What a Lokiarchaeal DUF3194 domain asks of an antibody at its acidic strand

The residue that gives this site its character is an aspartate, the first of two in a row at the start of a strand. Beside this acidic pair lie greasy phenylalanine and isoleucine side chains, and a nearby helix adds arginines and a lysine. A binder here has to deal with negative charge, positive charge and bare hydrophobic surface within one footprint. The target is a DUF3194 domain-containing protein from Candidatus Lokiarchaeota archaeon, and the binder is an antibody Fv.

Target sequence: MSKKSIIIGLPTLDEDQLIELIKYIEDSIRKYILSEIDIRFIDDFNVEIILDKKEELSLIIDLELTFFIDVPNAENVLQTALQLGANALEKKIESYK

Starting Fv, heavy then light chain: VH: QVQLVQSGAEVKKPGSSVKVSCKASGGTFSKSSASWVRQAPGQGLEWMGGISAIRGKTNYAQKFQGRVTITADESTSTAYMELSSLRSEDTAVYYCARRGLDPSYNYFYVWGKGTTVTVSS VL: QSVLTQPPSVSAAPGQKVTISCSGSSSLMEYLLVSWYQQLPGTAPKLLIYDNNKRPSGIPDRFSGSKSGTSATLGITGLQTGDEADYYCGTVYFGSGTIWVFGGGTKLTVL

Here is the predicted structure of the unmutated complex.
């Protein structure tokens, strides 16, 4: 289980934009993990994105992967996926400005 | 050869619950508990939920979240699916199915014959 | 469900070839593994194809599977009247949690 927390200042987003942003981040993470780890080895894969919009936008990414067999590079893939999720947030927010 | 033997047909009233069993016998088993798939008359296959093999976490389709409980008893090799707050739309054949084994786990290789659940007033 | 889209029906004459498509609405489909199931009238589904293109023991080689990009295809050659059935594609899909999805099904009629 790997977690990453990010706090980003404004912009103001409506509810539909928050949903779109969460999906964009999730899809970016999923695509990366599935490109790096053979799906045959994955028992369970969960991505939880928590966006808390108050005065600042905060992001928590919680990734959980379990495998049928040992996957030696899994920790590195998870850490890169967390960073890609953070990068995806920053990039997608630019499109709302 | 692994066989999945399901409990018999049920007739239920709206608002009640049903619990369907699925016993595995013979052969080599996936460590995964059964997944549950239903099929309403004239309709397609609809996955309801299942348990991950290694983590043991239950995942449910969003449509059934809060109404379905899937459990397993490893000592008897039996899985259970309980659906509560039944409605007429829950009338369907309920199948259990088990995932494939090493080296690939991403398909359902054996299916039960189905349990017909009829919900009528 | 629109995650996996199949044509509602296909038909062909005995001895002919037929294909059944299964189109994913998400680019994730490129990375997923597709399985195919045959459901003869009044029976439970039966596995035909797993991991996009592999046949389990006992499935004749006139059944084939392929996948390109976000689309998968089931092929049936030497069509027989006993092939008249509903056909479903399915995959594991990583949405909010690990879930399984099926296409809507394709009814094959052998004329």
């Amino acid at each position: 289980m790997s977690k990453k927390s990010i706090i980003i200042g404004l912009p103001t987003l409506d509810e539909d934009q928050l949903i779109e942003l969460i999906k964009y981040i999730e899809d970016s993470i999923r695509k990366y993990i599935l490109s790096e780890i053979d799906i045959r080895f994955i028992d369970d894969f969960n991505v939880e994105i928590i966006l808390d919009k108050k005065e600042e936008l905060s992001l928590i990414i919680d990734l959980e992967l379990t495998f049928f067999i040992d996957v030696p590079n899994a920790e590195n893939v998870l850490q890169t996926a967390l960073q890609l999720g953070a990068n995806a947030l920053e990039k997608k927010i630019e499109s709302y400005k | 050869q692994v066989q999945l033997v399901q409990s018999g047909a049920e007739v239920k009233k709206p608002g009640s619950s049903v619990k369907v069993s699925c016993k595995a016998s013979g052969g080599t088993f996936s460590k995964s508990s059964a997944s549950w798939v239903r099929q309403a008359p004239g309709q397609g296959l609809e996955w309801m939920g299942g348990i991950s093999a290694i983590r043991g976490k239950t995942n449910y389709a969003q449509k059934f979240q809060g109404r379905v409980t899937i459990t397993a008893d490893e000592s008897t090799s039996t899985a259970y699916m309980e659906l509560s707050s039944l409605r007429s739309e829950d009338t369907a054949v309920y199948y259990c199915a088990r995932r494939g084994l090493d080296p690939s786990y991403n398909y359902f290789y054996v299916w039960g014959k189905g349990t017909t659940v009829t919900v009528s007033s | 469900q629109s995650v996996l889209t199949q044509p509602p029906s296909v038909s062909a004459a005995p001895g002919q070839k037929v294909t059944i498509s299964c189109s994913g609405s998400s680019s994730l489909m490129e990375y997923l593994l597709v399985s195919w199931y045959q459901q003869l009238p009044g029976t439970a589904p039966k596995l035909l194809i797993y991991d996009n293109n592999k046949r389990p023991s006992g499935i004749p080689d006139r059944f084939s599977g392929s996948k390109s990009g976000t689309s998968a295809t089931l092929g049936i050659t030497g069509l027989q009247t006993g092939d008249e059935a509903d056909y479903y594609c399915g995959t594991v899909y990583f949405g909010s949690g690990t879930i399984w999805v099926f296409g809507g099904g394709t009814k094959l009629t052998v004329l």

The two aspartates are D43 and D44. Binder residues carry H: (heavy) or L: (light), residues without a prefix belong to the target, and numbering simply runs along each chain. All structures and binding effects described here are computed predictions, not measurements.

At the start, the heavy chain covers D43, D44, E64, T66 and F68, while the light chain covers R30, K31, L34, I39 and F45. Each step below is compared with the template, meaning the best design so far.

1. The first step makes two changes in CDR-H2, H:S52T and H:R55K. H:S52 rests against D44. H:R55 has a salt bridge with E64, a backbone hydrogen bond to D43, and contact with D44 and T66. Together the changes are predicted to improve binding, and they become the new template. H:T52 still sits on D44, H:K55 keeps only the E64 salt bridge, and the unchanged H:K57 now forms a salt bridge with D44. That extra pairing of opposite charges may help, but the two changes are not separated.

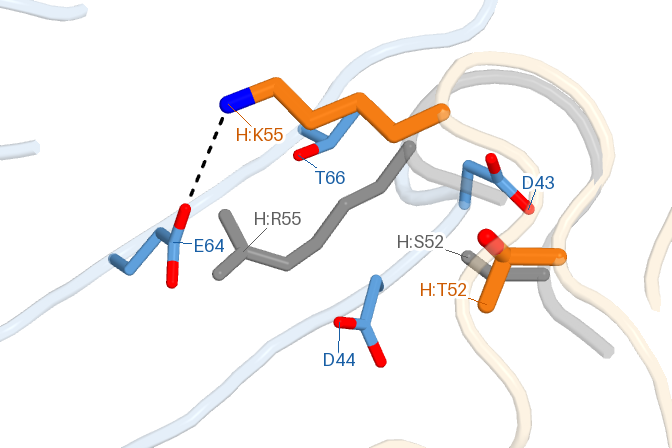
Close-up of H:R55K and H:S52T near target residues D43, D44, E64 and T66, with old side chains gray, new ones orange and the target's blue. These views use one predicted model apiece and draw its polar contacts as dashes; only those that persist from model to model count as bonds in the text.

2. Next comes a single change in CDR-H3, H:Y107L. H:Y107 has no steady contact with the target. The variant outperforms the template in silico and replaces it. H:L107 now lies against R40, H:Y105 reaches I69, and the side chain of H:R99 hydrogen-bonds to the backbone of I42. In exchange, H:R99 loses its salt bridge with D43, H:N59 its hydrogen bond to D44, and H:I54 its contact with F68. The likely gain is a buried aliphatic side chain where the tyrosine did little.

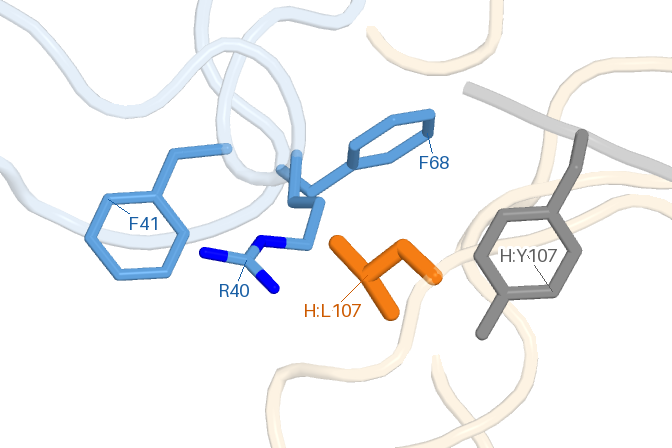
Close-up of H:Y107L near target residues R40, F41 and F68, with the old binder laid onto the new pose.

3. Two neighbors in CDR-H1 change together, H:S33A and H:A34V. H:S33 only grazes D43 and F68, and H:A34 has no steady contact. Predicted affinity stays about level, so the template is kept. The new alanine grazes the same two residues and the valine still touches nothing steadily, which fits the flat result.

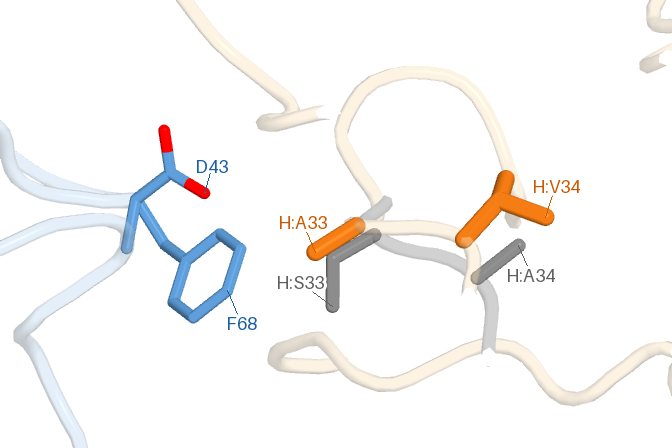
Close-up of H:S33A and H:A34V near target residues D43 and F68.

4. Back in CDR-H2, the changes are H:T52E and H:I54H. H:T52 sits on D44, while H:I54 contacts D43 and T66 and makes a backbone hydrogen bond to D43. The modelled interface deteriorates, and the template stands. H:E52 brings a negative charge up to D43 and D44. H:H54 keeps the backbone bond and adds a side-chain hydrogen bond to the backbone of F67, but gives up the contacts with D43 and T66. Repulsion between acids is a plausible cause, though the histidine may share the blame.

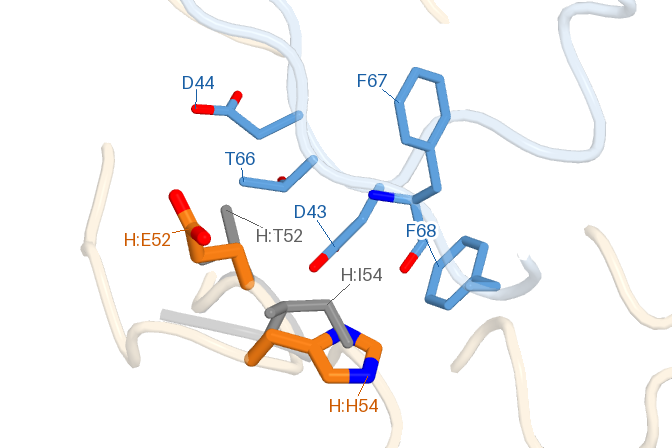
Close-up of H:I54H and H:T52E near target residues D43, D44, T66, F67 and F68.

5. This step is the single change H:K55R, which restores the starting residue in the newer template. In that template H:K55 has only marginal contact with D43 and T66. In silico the two designs come out about even, and the lysine stays. H:R55 gains a salt bridge with E64 and contact with T66, yet no predicted benefit follows. Both side chains are positive, which may be all this spot needs.

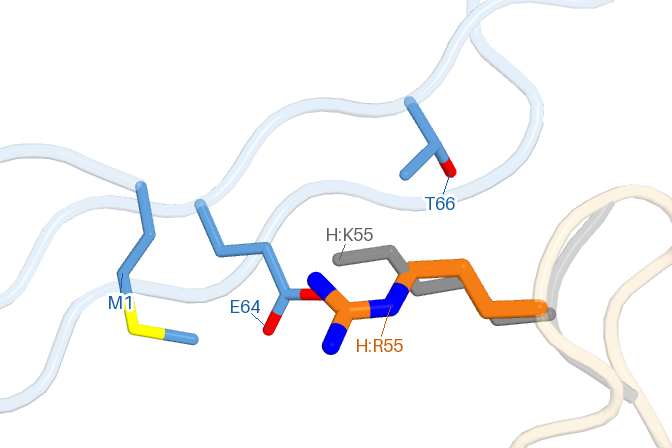
Close-up of H:K55R near target residues M1, E64 and T66.

6. One change falls in CDR-H2 and one in CDR-H3: H:T52Y and H:L107Q. H:T52 sits on D44, and H:L107 lies against R40. The pair is predicted to impair binding severely, so it is dropped. H:Y52 merely grazes D43, and H:Q107 finds no steady contact. H:R99 regains a salt bridge with D43, H:Y105 touches F68, and H:N106 hydrogen-bonds to the backbone of I39, but these don't rescue the design. A bulky ring at 52 and a polar side chain at 107 could each contribute, and the step cannot divide the damage.

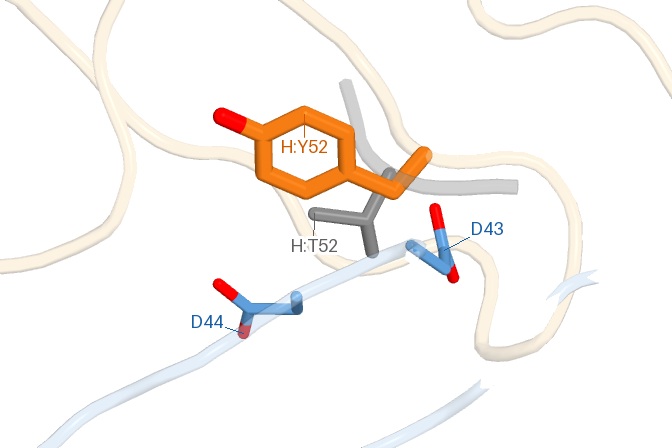
Close-up of H:T52Y near target residues D43 and D44.

7. Here the changes are H:Y105D in CDR-H3 and L:V92M in CDR-L3. H:Y105 rests on I69, and L:V92 has no steady contact. Predicted affinity barely moves, and the template remains. H:D105 touches nothing steadily, while L:M92 now reaches I39. One hydrophobic contact may be making up for the other, but only separate variants could show that.

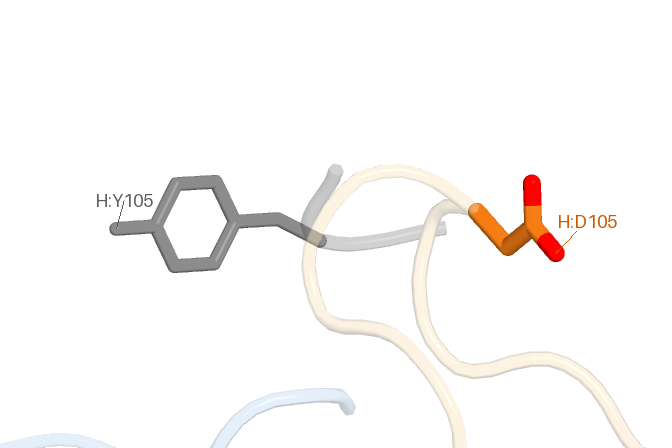
Close-up of H:Y105D, with the old binder laid onto the new pose and no target residue close enough to be drawn.

8. The light chain takes both changes this time, L:S27D in CDR-L1 and L:D51Y in CDR-L2. L:S27 hydrogen-bonds to K31, and L:D51 lies against R40. The result is essentially a tie in silico, so nothing is carried forward. L:D27 forms a salt bridge with K31 but also sits near the target's own D27, a like charge. L:Y51 still lies against R40. The attraction and repulsion around L:D27 may roughly cancel.

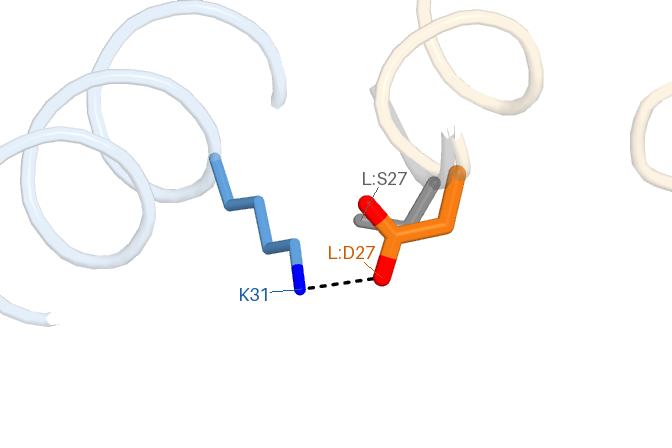
Close-up of L:S27D near target residue K31.

9. Two hydrophobic residues are exchanged, L:L33F in CDR-L1 and L:F94M in CDR-L3. L:L33 contacts I39 and R40. L:F94 fills a pocket lined by L34, I39, I42 and F45, with a backbone hydrogen bond to R30. The double variant underperforms the template in silico and is set aside. L:F33 keeps both contacts. L:M94 keeps the backbone bond but loses L34, and elsewhere L:T98 loses its hydrogen bond to D44. Methionine may fill the pocket less well than an aromatic ring, though L:L33F is not cleared.

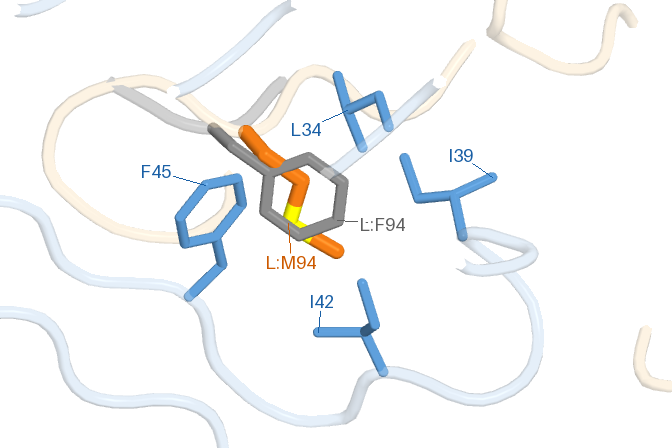
Close-up of L:F94M near target residues L34, I39, I42 and F45.

10. Two conservative changes follow, H:I54V in CDR-H2 and L:K54R in CDR-L2. H:I54 contacts D43 and T66 and makes a backbone hydrogen bond to D43. L:K54 sits near R40, positive beside positive. The modelled interface holds steady, and the template is unchanged. H:V54 repeats every contact of the isoleucine, and L:R54 is still a like charge near R40. Similar chemistry giving a similar result is the simplest reading.

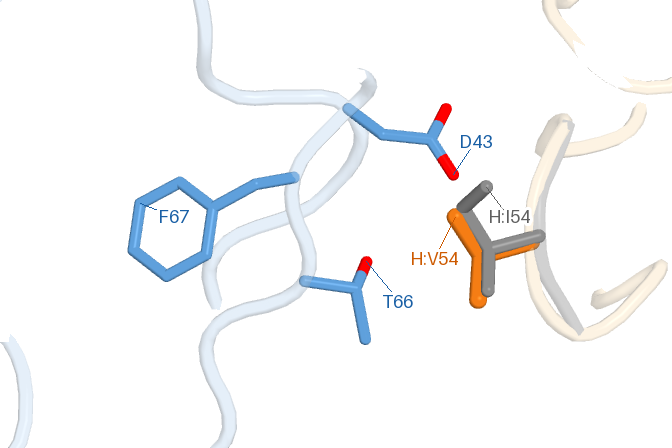
Close-up of H:I54V near target residues D43, T66 and F67.

11. Now H:R99M in CDR-H3 is combined with L:Y31A in CDR-L1. The side chain of H:R99 hydrogen-bonds to the backbones of I42 and D43 and rests on F68. L:Y31 covers K31, L34 and S35. Predicted affinity decreases sharply, and the template survives. H:M99 only brushes F68, and L:A31 touches L34 alone. The loss of polar bonds on one side and of an aromatic surface on the other probably both matter, in unknown shares.

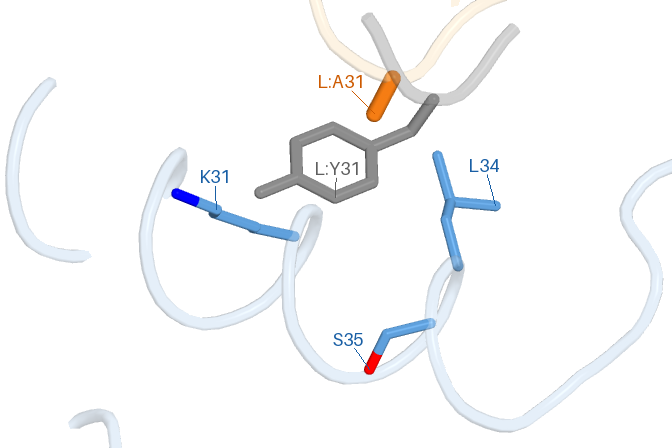
Close-up of L:Y31A near target residues K31, L34 and S35.

12. L:L32S in CDR-L1 is paired with L:T98V in CDR-L3. L:L32 only skims L34 and I39. L:T98 rests on D44, hydrogen-bonds to it, and also hydrogen-bonds to the backbone of F45. The pair is predicted to improve binding and becomes the template. L:V98 drops both hydrogen bonds but contacts D44 and F45, while L:S32 just skims I39. Nearby, H:L101 now meets R40 and L:S27 makes a backbone hydrogen bond to R30. Valine's greasier fit against F45 may be part of the answer, but the changes are not isolated.

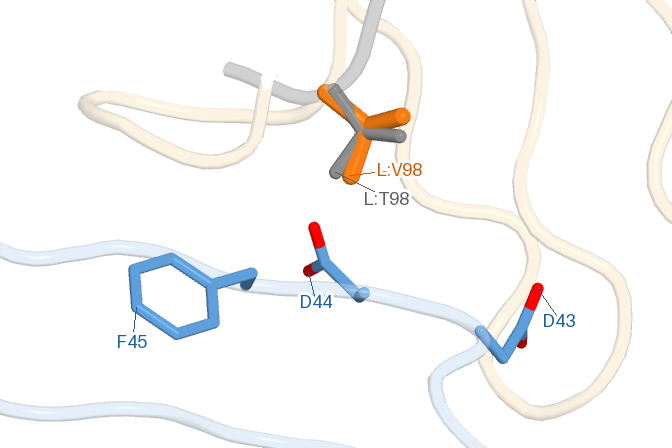
Close-up of L:T98V near target residues D43, D44 and F45.

13. This step joins H:L101T in CDR-H3 to L:F94L in CDR-L3. H:L101 spans R40, F41, F68 and I69, and L:F94 occupies its pocket of L34, I39, I42 and F45. The variant is predicted to impair binding, so both original residues stay. H:T101 has no steady contact, and the contacts of H:Y105 with I69 and H:L107 with R40 vanish too. L:L94 keeps the pocket, adding R30. Losing a hydrophobic side chain at H:101 is the likelier cause, judging by contacts alone.

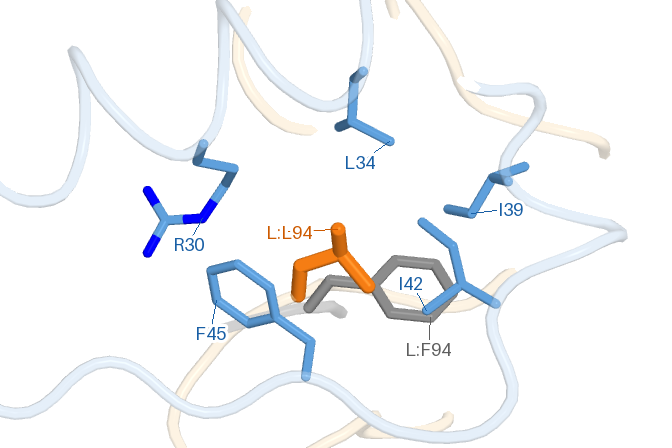
Close-up of L:F94L near target residues R30, L34, I39, I42 and F45.

14. The heavy chain changes at H:T52S in CDR-H2 and H:G100R in CDR-H3. H:T52 sits on D44, and H:G100 just brushes F68. Computed binding is about the same, leaving the template in place. H:S52 still rests on D44, and H:R100 makes no steady contact. The salt bridge between H:K57 and D44 disappears, while H:R99 again hydrogen-bonds to the backbone of D43 and rests on F68. These shifts may offset one another.

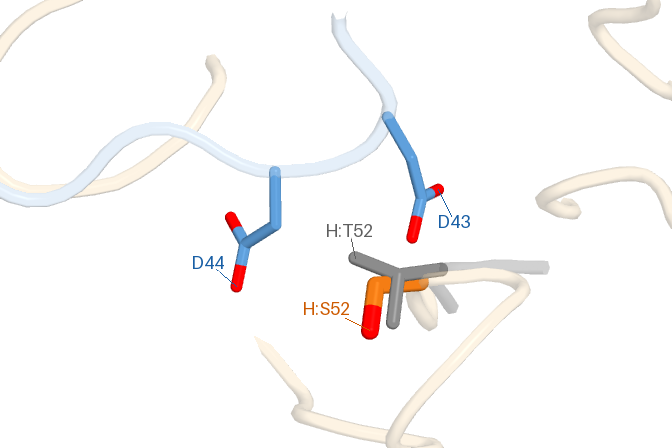
Close-up of H:T52S near target residues D43 and D44.

15. Adjacent CDR-H3 residues change together, H:G100I and H:L101I. H:G100 brushes F68, and H:L101 again spans R40, F41, F68 and I69. The modelled interface deteriorates, and the template holds. H:I100 has no steady contact, and H:I101 retains only F68. Isoleucine is as greasy as leucine but differently branched, so shape may matter here, although the bulk added at 100 could also be responsible.

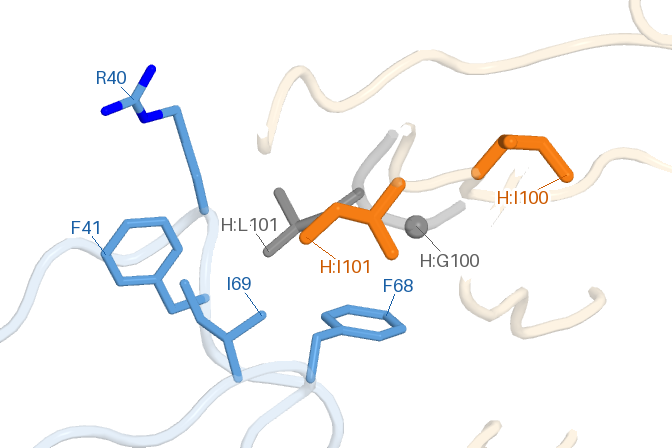
Close-up of H:L101I and H:G100I near target residues R40, F41, F68 and I69.

16. The last step changes L:D51R in CDR-L2 and L:G97P in CDR-L3. L:D51 skims R40. L:G97 makes backbone hydrogen bonds to F45 and N46. The variant falls far below the template in predicted binding and is rejected. Its modelled pose is too uncertain for new contacts to be described. Proline's rigid backbone at 97 and a positive charge near R40 are both reasonable suspects.

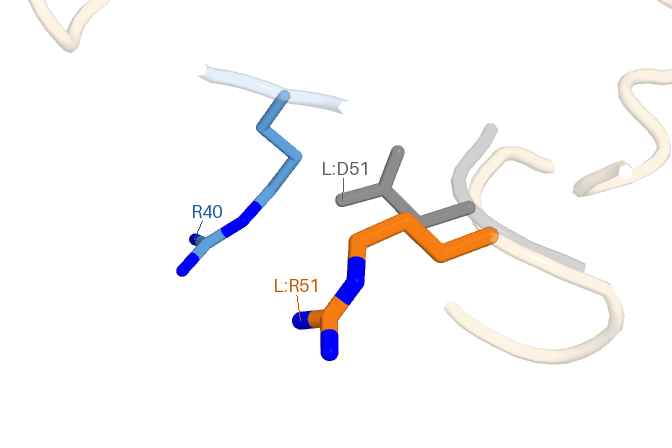
Close-up of L:D51R near target residue R40, with the variant laid onto the earlier design's pose.

The best design overall is therefore the template from step 12, which carries H:S52T, H:R55K, H:Y107L, L:L32S and L:T98V. It is predicted to bind far better than the starting Fv.

Final Fv, heavy then light chain: VH: QVQLVQSGAEVKKPGSSVKVSCKASGGTFSKSSASWVRQAPGQGLEWMGGITAIKGKTNYAQKFQGRVTITADESTSTAYMELSSLRSEDTAVYYCARRGLDPSYNLFYVWGKGTTVTVSS VL: QSVLTQPPSVSAAPGQKVTISCSGSSSLMEYSLVSWYQQLPGTAPKLLIYDNNKRPSGIPDRFSGSKSGTSATLGITGLQTGDEADYYCGTVYFGSGVIWVFGGGTKLTVL

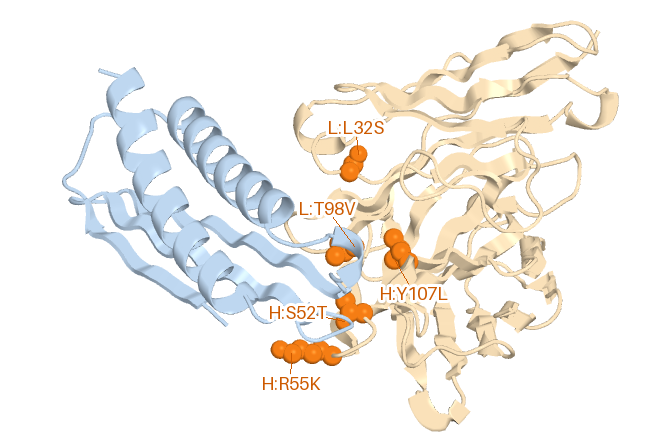
The whole final complex, target pale blue and binder pale orange, with the side chains that differ from the start as orange spheres.

What does this target want from a binder? Over the acidic pair, the predictions favor a small side chain at H:52. Threonine and serine both serve, while glutamate and tyrosine appear only in losing pairs. Isoleucine or valine suits H:54, and lysine or arginine at H:55 comes out even when tested alone.

Around R40 and the greasy patch of F41, F68 and I69, leucine is favored at H:101 and H:107. The gain from tyrosine to leucine at H:107 is isolated. At H:101, threonine and isoleucine both lose, though each came with a second change.

On the light-chain side, phenylalanine at L:94 is the safest choice for the pocket of L34, I39, I42 and F45, since methionine and leucine both sit in weaker pairs. Valine at L:98 is favored alongside serine at L:32. Keeping H:R99, L:Y31 and L:G97 is prudent, although none was tested alone.

The predictions advise against adding acid beside D43 and D44, polar side chains where leucine meets the greasy patch, and proline at L:97. They also warn against counting polar contacts: a regained salt bridge with E64 brought no predicted gain, and step 12 improved while losing hydrogen bonds.